Stepwise changes to a nanobody against a heavy-metal-associated domain

The target is a heavy-metal-associated domain-containing protein from Chloroflexota: MTQQLQWTTLWVDSTDRRNWPQRLRDAFNLPGVEQIVPNPKNGQVRVRYNPSLVTTFQLNAHLRAAGL

The starting nanobody, numbered sequentially along its chain: QLQLQESGPGLVKPSETLSLTCTVSGGSISDDDYVWSWIRQPPGKGLEWIGHILYSWFTNYNPSLENRVTISVDTSKNQFSLKLSSVTAADTAVYYCARSDIDSEDPDDYDYRGQGTLVTVSS

Modelled complex:
Amino acid sequence: MTQQLQWTTLWVDSTDRRNWPQRLRDAFNLPGVEQIVPNPKNGQVRVRYNPSLVTTFQLNAHLRAAGL
Amino acid sequence: QLQLQESGPGLVKPSETLSLTCTVSGGSISDDDYVWSWIRQPPGKGLEWIGHILYSWFTNYNPSLENRVTISVDTSKNQFSLKLSSVTAADTAVYYCARSDIDSEDPDDYDYRGQGTLVTVSS
Repeated sequence: MTQQLQWTTLWVDSTDRRNWPQRLRDAFNLPGVEQIVPNPKNGQVRVRYNPSLVTTFQLNAHLRAAGL
Repeated sequence: QLQLQESGPGLVKPSETLSLTCTVSGGSISDDDYVWSWIRQPPGKGLEWIGHILYSWFTNYNPSLENRVTISVDTSKNQFSLKLSSVTAADTAVYYCARSDIDSEDPDDYDYRGQGTLVTVSS
């Protein structure tokens, strides 16, 4: 199972990052997301996910839907 | 030269809470470039990731343990801690604290690891 998990890097577009840890948790509360690693210095968000359950396109769509 | 040192009781009774502290020296727990992790190795088995914490607030936990695990930081003491509740004999293991680069793509890519501390769960 661990060999199916992958990392991808997403970037927050918004400069309004108030409460973004909770917003990220909510945006990525979906099957296949195992870890969310935000970098507070530059807006990078590393996500560990199962590509059989969720795609990077879906992850990015969820990020945008959260206003990030 | 960064050093990580685990400390805490080596013996814990079943149903109680395992509590460990990692003291960081030669570096800062507040450094945004790093992820601070707890891992363990049960006797005769491989390493198992427990969870990690980022400098500011963010935690990720192994899904198999997440209802029993809390990781926290004390920046004034340059420490981070593990609490694992409701322990059983299955939680007997050598526990390590470790550091990895926040940009690492490999979850097992730790650049520093403590020497480890054995915690035995015994009635």

All structures, and all verdicts on whether binding rises, falls or holds, are computed rather than measured.

Step 1. The W57E/D103E variant's predicted grip on the target is about the same as before. In the binder's CDR2, Trp57 rests against target Pro21, which Glu57 only grazes. In CDR3, Asp103 makes a backbone hydrogen bond to target Arg46, whereas Glu103 bonds to target Asn39. The starting design remains the baseline.

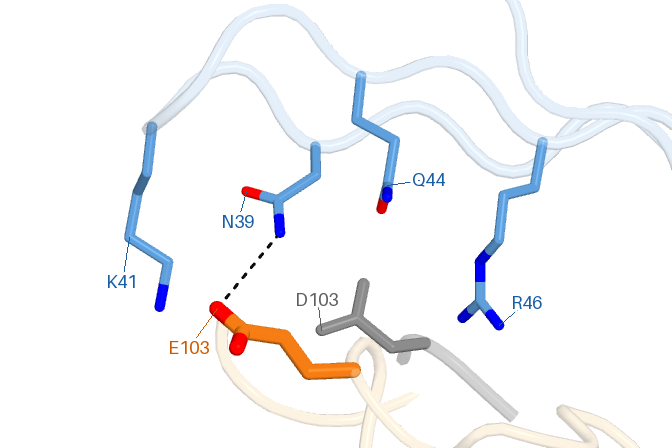
D103E, with the old side chain gray, the new one orange, and target Asn39, Lys41, Gln44 and Arg46 blue. Only one of the repeated predictions is pictured each time, with dashes for its possible hydrogen bonds; the text counts only contacts that most of the models share.

Step 2. Binding under F58T/S104Y is predicted to be impaired. Binder Phe58 lies against target Pro21, Arg25, Ile36 and Pro38, bridging a helix and a strand, while binder Ser104 makes a backbone hydrogen bond to target Arg46. The variant cannot be placed reliably. Threonine may be too small to replace the ring, though either swap could be responsible. Neither is kept.

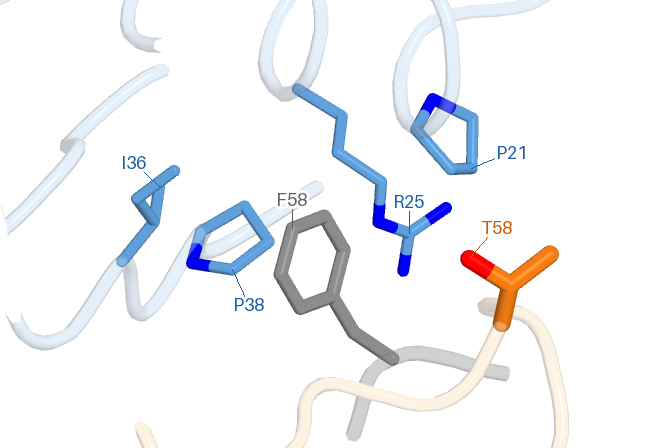
F58T beside target Pro21, Arg25, Ile36 and Pro38.

Step 3. For N60W/I102W, the computed consequence for complex formation is a loss. In CDR2, Asn60 touches target Gln35 and hydrogen-bonds to target Arg25 and the Ile36 backbone. In CDR3, Ile102 lies against target Asn39 and makes a backbone hydrogen bond to target Arg46. Tryptophan may crowd either site, but the variant's position is too uncertain to tell. The baseline stands.

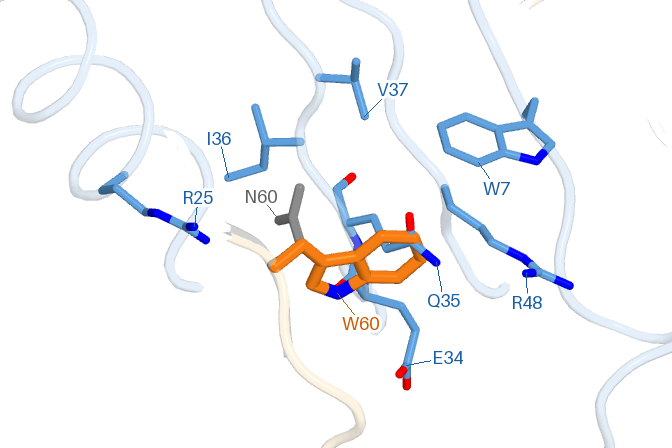
N60W laid onto the baseline pose, near target Arg25, Gln35 and Ile36.

Step 4. The E105S variant's modelled hold is neither clearly tighter nor looser. Binder Glu105 only brushes target Trp7 and Arg46, while Ser105 makes a backbone hydrogen bond to that arginine. Nearby, binder Pro107 settles against target Arg46, and binder Asp108 forms a salt bridge with target Arg48. These additions bring no evident benefit, and the swap is dropped.

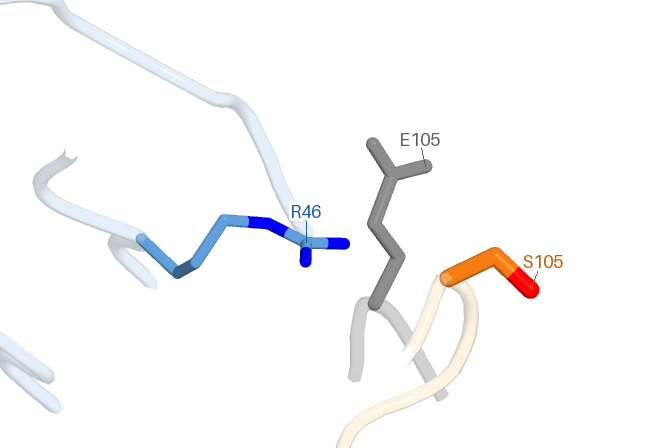
E105S near target Arg46, with the old binder laid onto the new pose.

Step 5. Predicted binding under W57I is preserved. Isoleucine covers target Pro21 as tryptophan does. Binder Tyr55 gains contact with target Trp20, and binder Phe58 with target Trp20 and Leu24. Position 57 apparently does not need a large aromatic ring, but the baseline is unchanged.

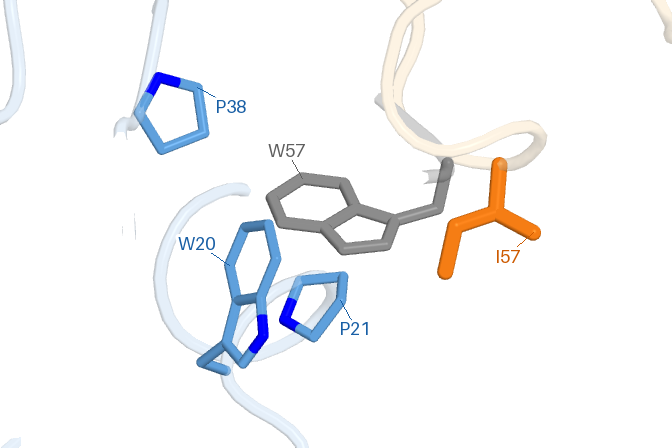
W57I beside target Trp20, Pro21 and Pro38.

Step 6. N60F/I102F brings a predicted loss in complex formation. Phenylalanine cannot reproduce the side-chain hydrogen bonding of binder Asn60, and it is bulkier than binder Ile102 beside target Asn39. No dependable arrangement emerges, so the new contacts are unknown. As with the tryptophans, the two effects cannot be separated, and both swaps are discarded.

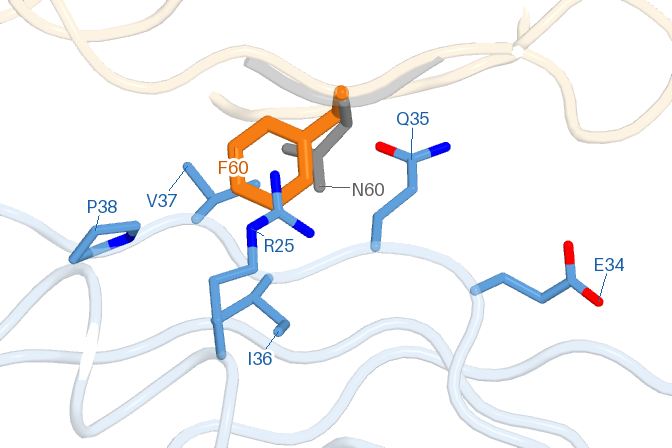
N60F laid onto the baseline pose, near target Arg25, Gln35 and Ile36.

Step 7. The L54W variant's grip is expected to be looser than the baseline's. Leu54, in CDR2, makes a nonpolar contact with target Pro38, and with tryptophan there the binder has no well-defined position on the target. This swap is made alone, which suggests that the site suits leucine better than a broad, rigid indole. Leu54 stays.

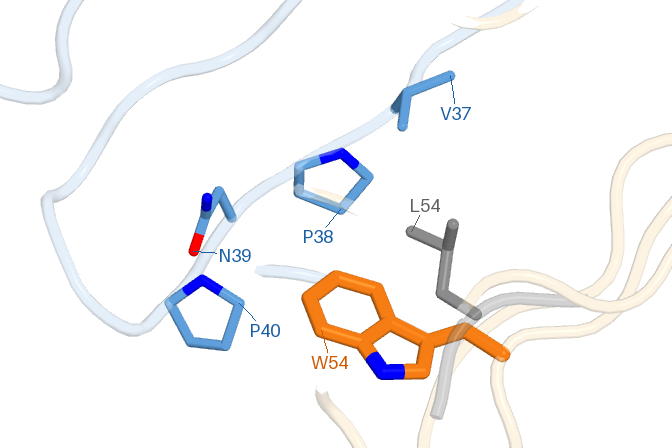
L54W beside target Val37, Pro38, Asn39 and Pro40.

Step 8. Binding under Y55F is predicted to improve. Tyr55, in CDR2, has no lasting contact with the target, whereas Phe55 lies against target Pro38 and Pro40. The side chains differ only by a hydroxyl. Removing it plausibly lets the ring approach these nonpolar prolines without having to accommodate a polar group. Y55F enters the baseline.

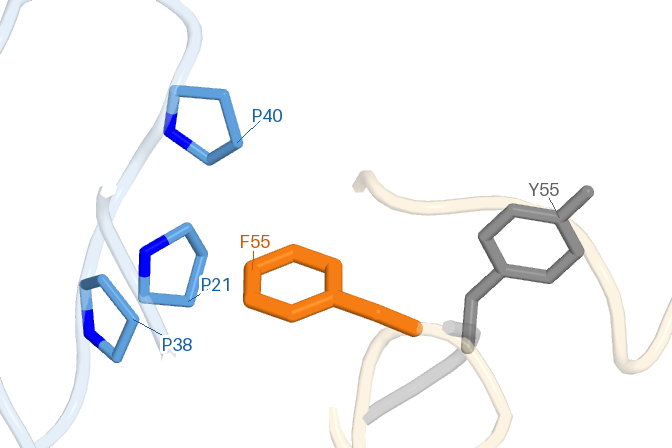
Y55F near target Pro21, Pro38 and Pro40, with the old binder laid onto the new pose.

Step 9. For N60F/D108F, the modelled effect on complex formation is a loss. Binder Asp108 has no steady partner in this baseline, while binder Asn60 still bonds to target Arg25 and the Ile36 backbone. The variant yields no trustworthy complex. Suspicion again falls on an aromatic ring at position 60, though it is not tested alone. Neither swap is retained.

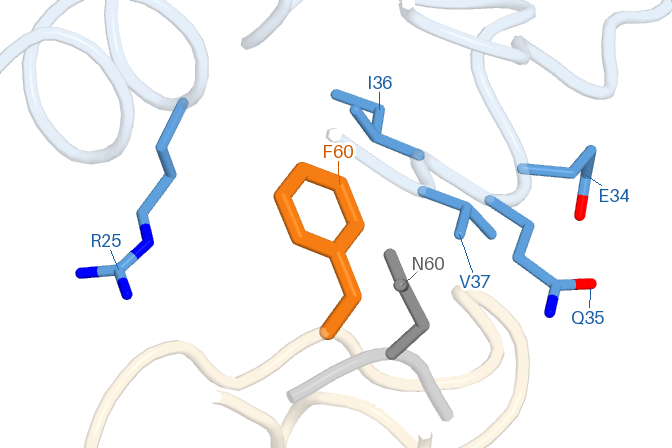
N60F beside target Arg25, Glu34, Gln35 and Ile36.

Step 10. The L54Y/P107Y variant's computed grip is far looser than before. In the baseline, binder Leu54 meets target Pro38 and binder Pro107 meets target Trp7. Where the tyrosines would sit is unresolved. The result fits a dislike of large rings at position 54, but losing proline could also disturb the shape of CDR3. The pair is set aside.

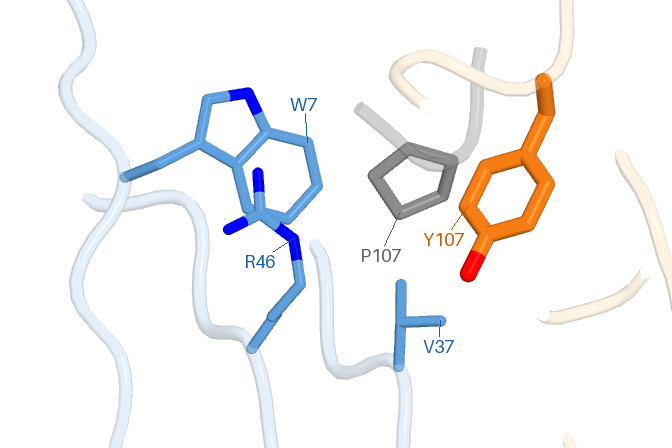
P107Y beside target Trp7, Val37 and Arg46.

Step 11. Modelled binding under N60S/D108L is roughly preserved. Binder Ser60 keeps the hydrogen bond to the target Ile36 backbone but gives up target Arg25 and Gln35. Binder His52 now touches target Gln35 and bonds to both it and the Ile36 backbone, perhaps using room freed by the smaller serine. Binder Leu108, replacing an unengaged aspartate, only skims target Gln35 and Arg48. The baseline does not change.

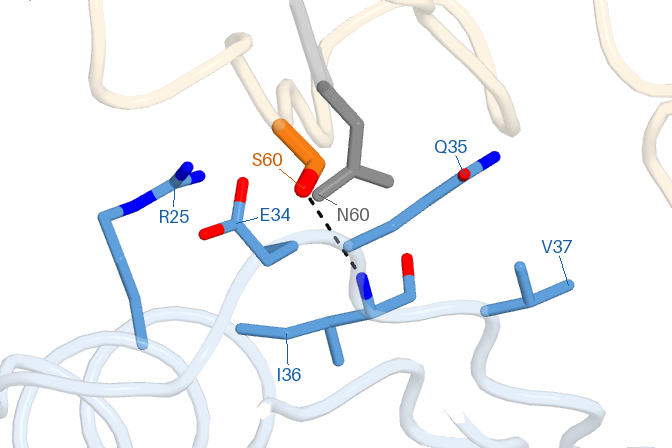
N60S beside target Arg25, Gln35 and Ile36.

Step 12. F58V/E105Q carries a large predicted loss in complex formation. Binder Glu105 hardly reaches target Arg46, whereas binder Phe58 spans target Pro21, Arg25, Ile36 and Pro38. Shrinking that ring to valine seems the likelier cause, although the swaps come together and the variant cannot be positioned with confidence. Both are dropped.

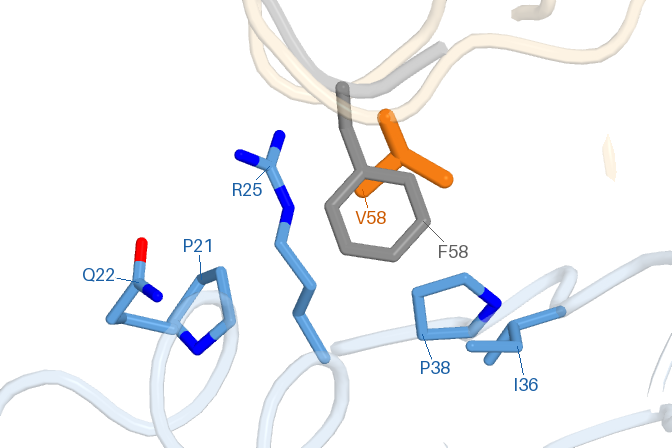
F58V beside target Pro21, Arg25, Ile36 and Pro38.

Step 13. The W57E/N60S variant's grip is predicted to be far tighter. Binder Glu57 retains contact with target Pro21, and Ser60 keeps only asparagine's bond to the target Ile36 backbone. Binder His52 again engages target Gln35 and that backbone. Binder Phe58 extends to target Trp20, while binder Phe55 leaves target Pro38.

Each swap has already appeared in a neutral pair, so the gain may depend on their combination or on the surrounding sequence. Both join Y55F in the baseline.

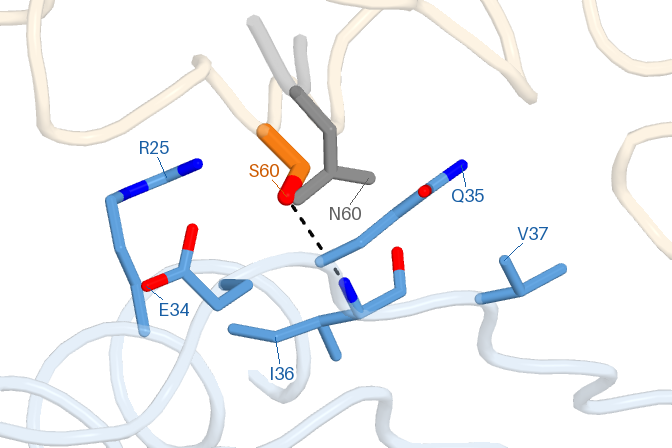
N60S with target Arg25, Glu34, Gln35, Ile36 and Val37.

Step 14. Binding under E105D is expected to hold about steady. At binder position 105, glutamate and the shorter aspartate alike make only glancing contact with target Arg46. The charge is conserved and the residue is peripheral, which probably explains the indifference. Glu105 remains.

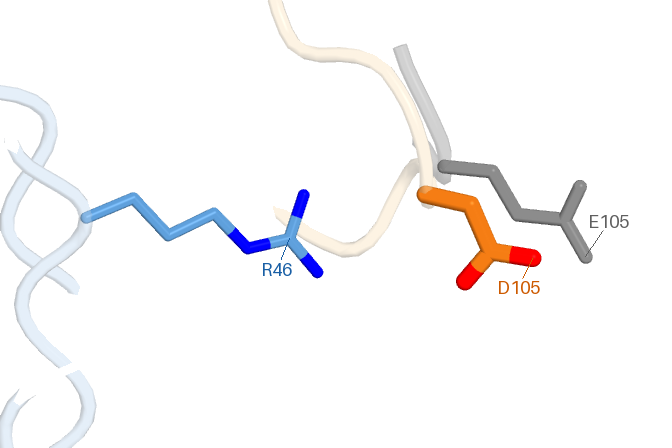
E105D beside target Arg46.

Step 15. For V35I/D108N, the computed consequence for complex formation is a large gain. In CDR1, Val35 scarcely reaches target Val37, while isoleucine, larger by one carbon, sits against it. In CDR3, the salt bridge from Asp108 to target Arg48 gives way to a hydrogen bond from Asn108 to target Gln35. Binder Phe55 also picks up target Asn39. Fuller nonpolar packing and the new polar pairing may both contribute, and both swaps are carried forward.

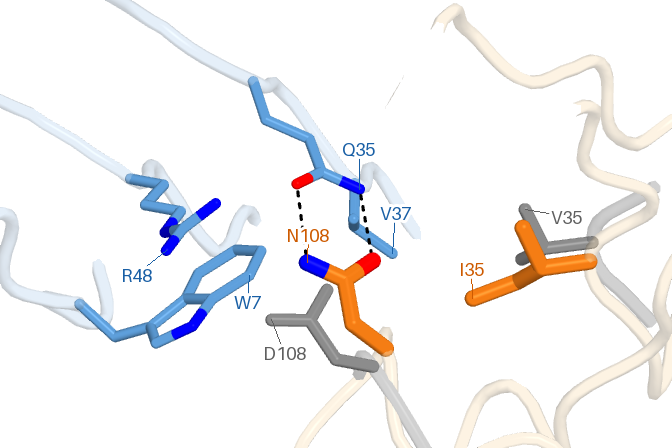
V35I/D108N with target Trp7, Gln35, Val37 and Arg48.

Step 16. The F58P variant's predicted hold is far looser. Binder Phe58 by now touches target Trp20, Pro21, Leu24, Arg25, Ile36 and Pro38, and proline maintains none of this. Binder Phe55 also loses target Asn39, and binder Ser60 loses its bond to target Ile36. New links from binder Asp103 to target Lys41 and binder Asp106 to target Trp7 do not compensate. The missing ring is a likely cause, though proline may also distort the backbone. Phe58 is kept.

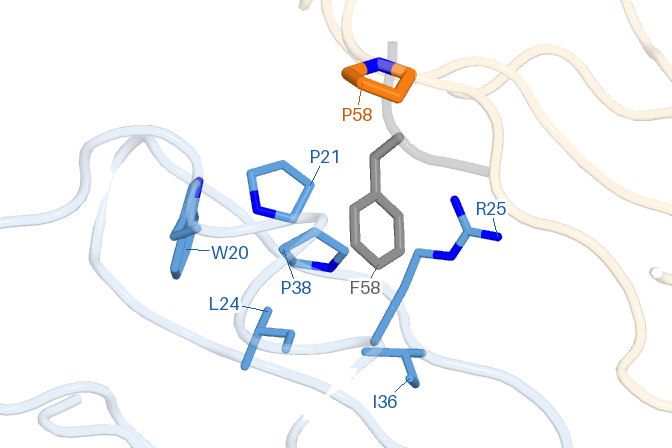
F58P among target Trp20, Pro21, Leu24, Arg25, Ile36 and Pro38.

Step 17. Computed binding under E105S/P107L is impaired. Binder Leu107 meets target Trp7, Val37 and Arg46 just as proline does, position 105 stays marginal, and binder Phe55 regains target Pro38. The contacts do not explain the decline. Since E105S alone is neutral on an earlier baseline, the loss of proline's rigidity is one possibility. Neither swap is adopted.

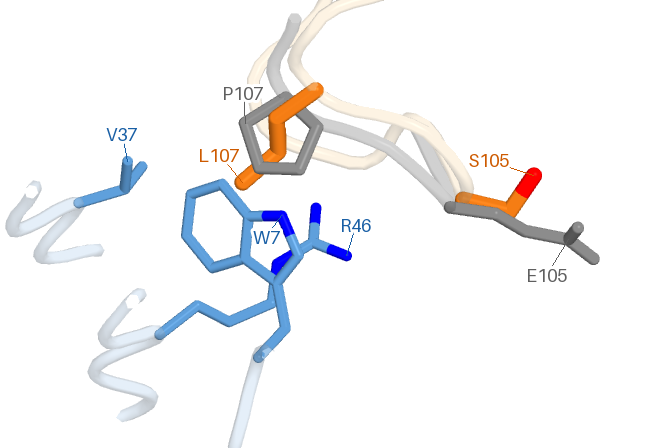
E105S/P107L with target Trp7, Val37 and Arg46.

Step 18. F55Y/S60K produces a large modelled loss in complex formation. Binder Phe55 touches target Trp20, Asn39 and Pro40, of which tyrosine keeps only Pro40. Binder Lys60 lies along target Gln35 and Ile36 and bonds to the target backbone at Glu34 instead of Ile36, while binder His52 loses target Gln35. The long lysine may displace the histidine, adding to any cost of the hydroxyl. The baseline stands.

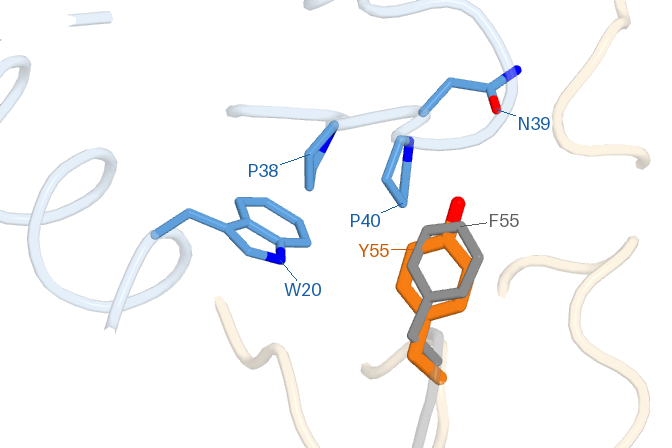
F55Y beside target Trp20, Pro38, Asn39 and Pro40.

Step 19. The F55Y/E57W variant's grip is predicted to be looser. Both swaps restore starting residues. Binder Tyr55 touches target Pro38 and Pro40 and bonds to the Pro38 backbone, but gives up target Trp20 and Asn39. Binder Trp57 meets target Pro21 as glutamate does, and binder Phe58 loses target Trp20. Withdrawal from that target tryptophan may outweigh the new hydrogen bond. Neither reversion is kept.

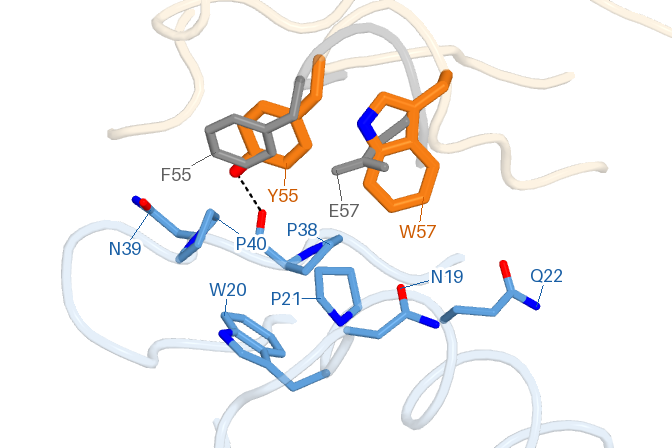
F55Y/E57W with target Trp20, Pro21, Pro38, Asn39 and Pro40.

The best design carries V35I/Y55F/W57E/N60S/D108N. It is predicted to bind far better than the start, and its interface is modelled with confidence.

Its sequence: QLQLQESGPGLVKPSETLSLTCTVSGGSISDDDYIWSWIRQPPGKGLEWIGHILFSEFTSYNPSLENRVTISVDTSKNQFSLKLSSVTAADTAVYYCARSDIDSEDPNDYDYRGQGTLVTVSS

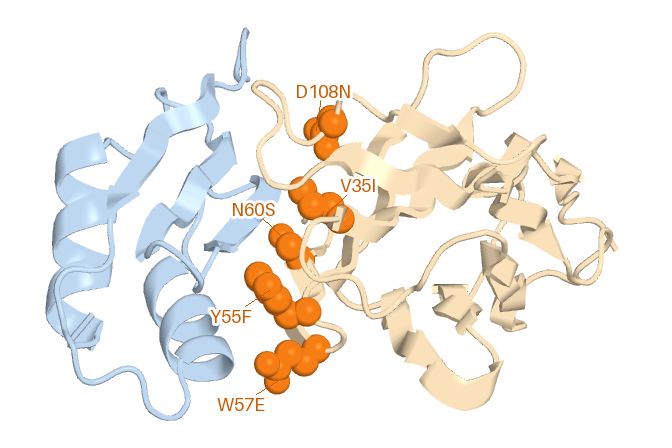
The whole final complex, with the target pale blue, the binder pale orange, and side chains that differ from the start as orange spheres.

The predictions favor a binder that covers the target's Trp20 to Arg25 helix and Gln35 to Pro40 stretch with well-fitted nonpolar side chains. Binder Phe58 bridges the two, supported by phenylalanine at 55 and leucine at 54. Isoleucine at binder position 35 reaches target Val37, and proline at 107 meets target Trp7, Val37 and Arg46.

Along the target strand, they favor compact polar groups: binder Ser60 and His52 bonding to the target Ile36 backbone, and binder His52 and Asn108 bonding to target Gln35. The support for Ser60 comes jointly with Glu57, and that for Asn108 jointly with Ile35. The best design also retains the salt bridge from binder Asp33 to target Lys41, and backbone hydrogen bonds from binder Ile102 and Ser104 to target Arg46.

In the binder, the predictions argue against giving up the ring at 58, restoring the hydroxyl at 55 or placing a large aromatic at 54. On the evidence of paired swaps, they also disfavor long or bulky residues at 60, aromatics at 102 and replacing Pro107. The single swaps tried at 105 make little difference, and added contacts alone do not ensure stronger predicted binding.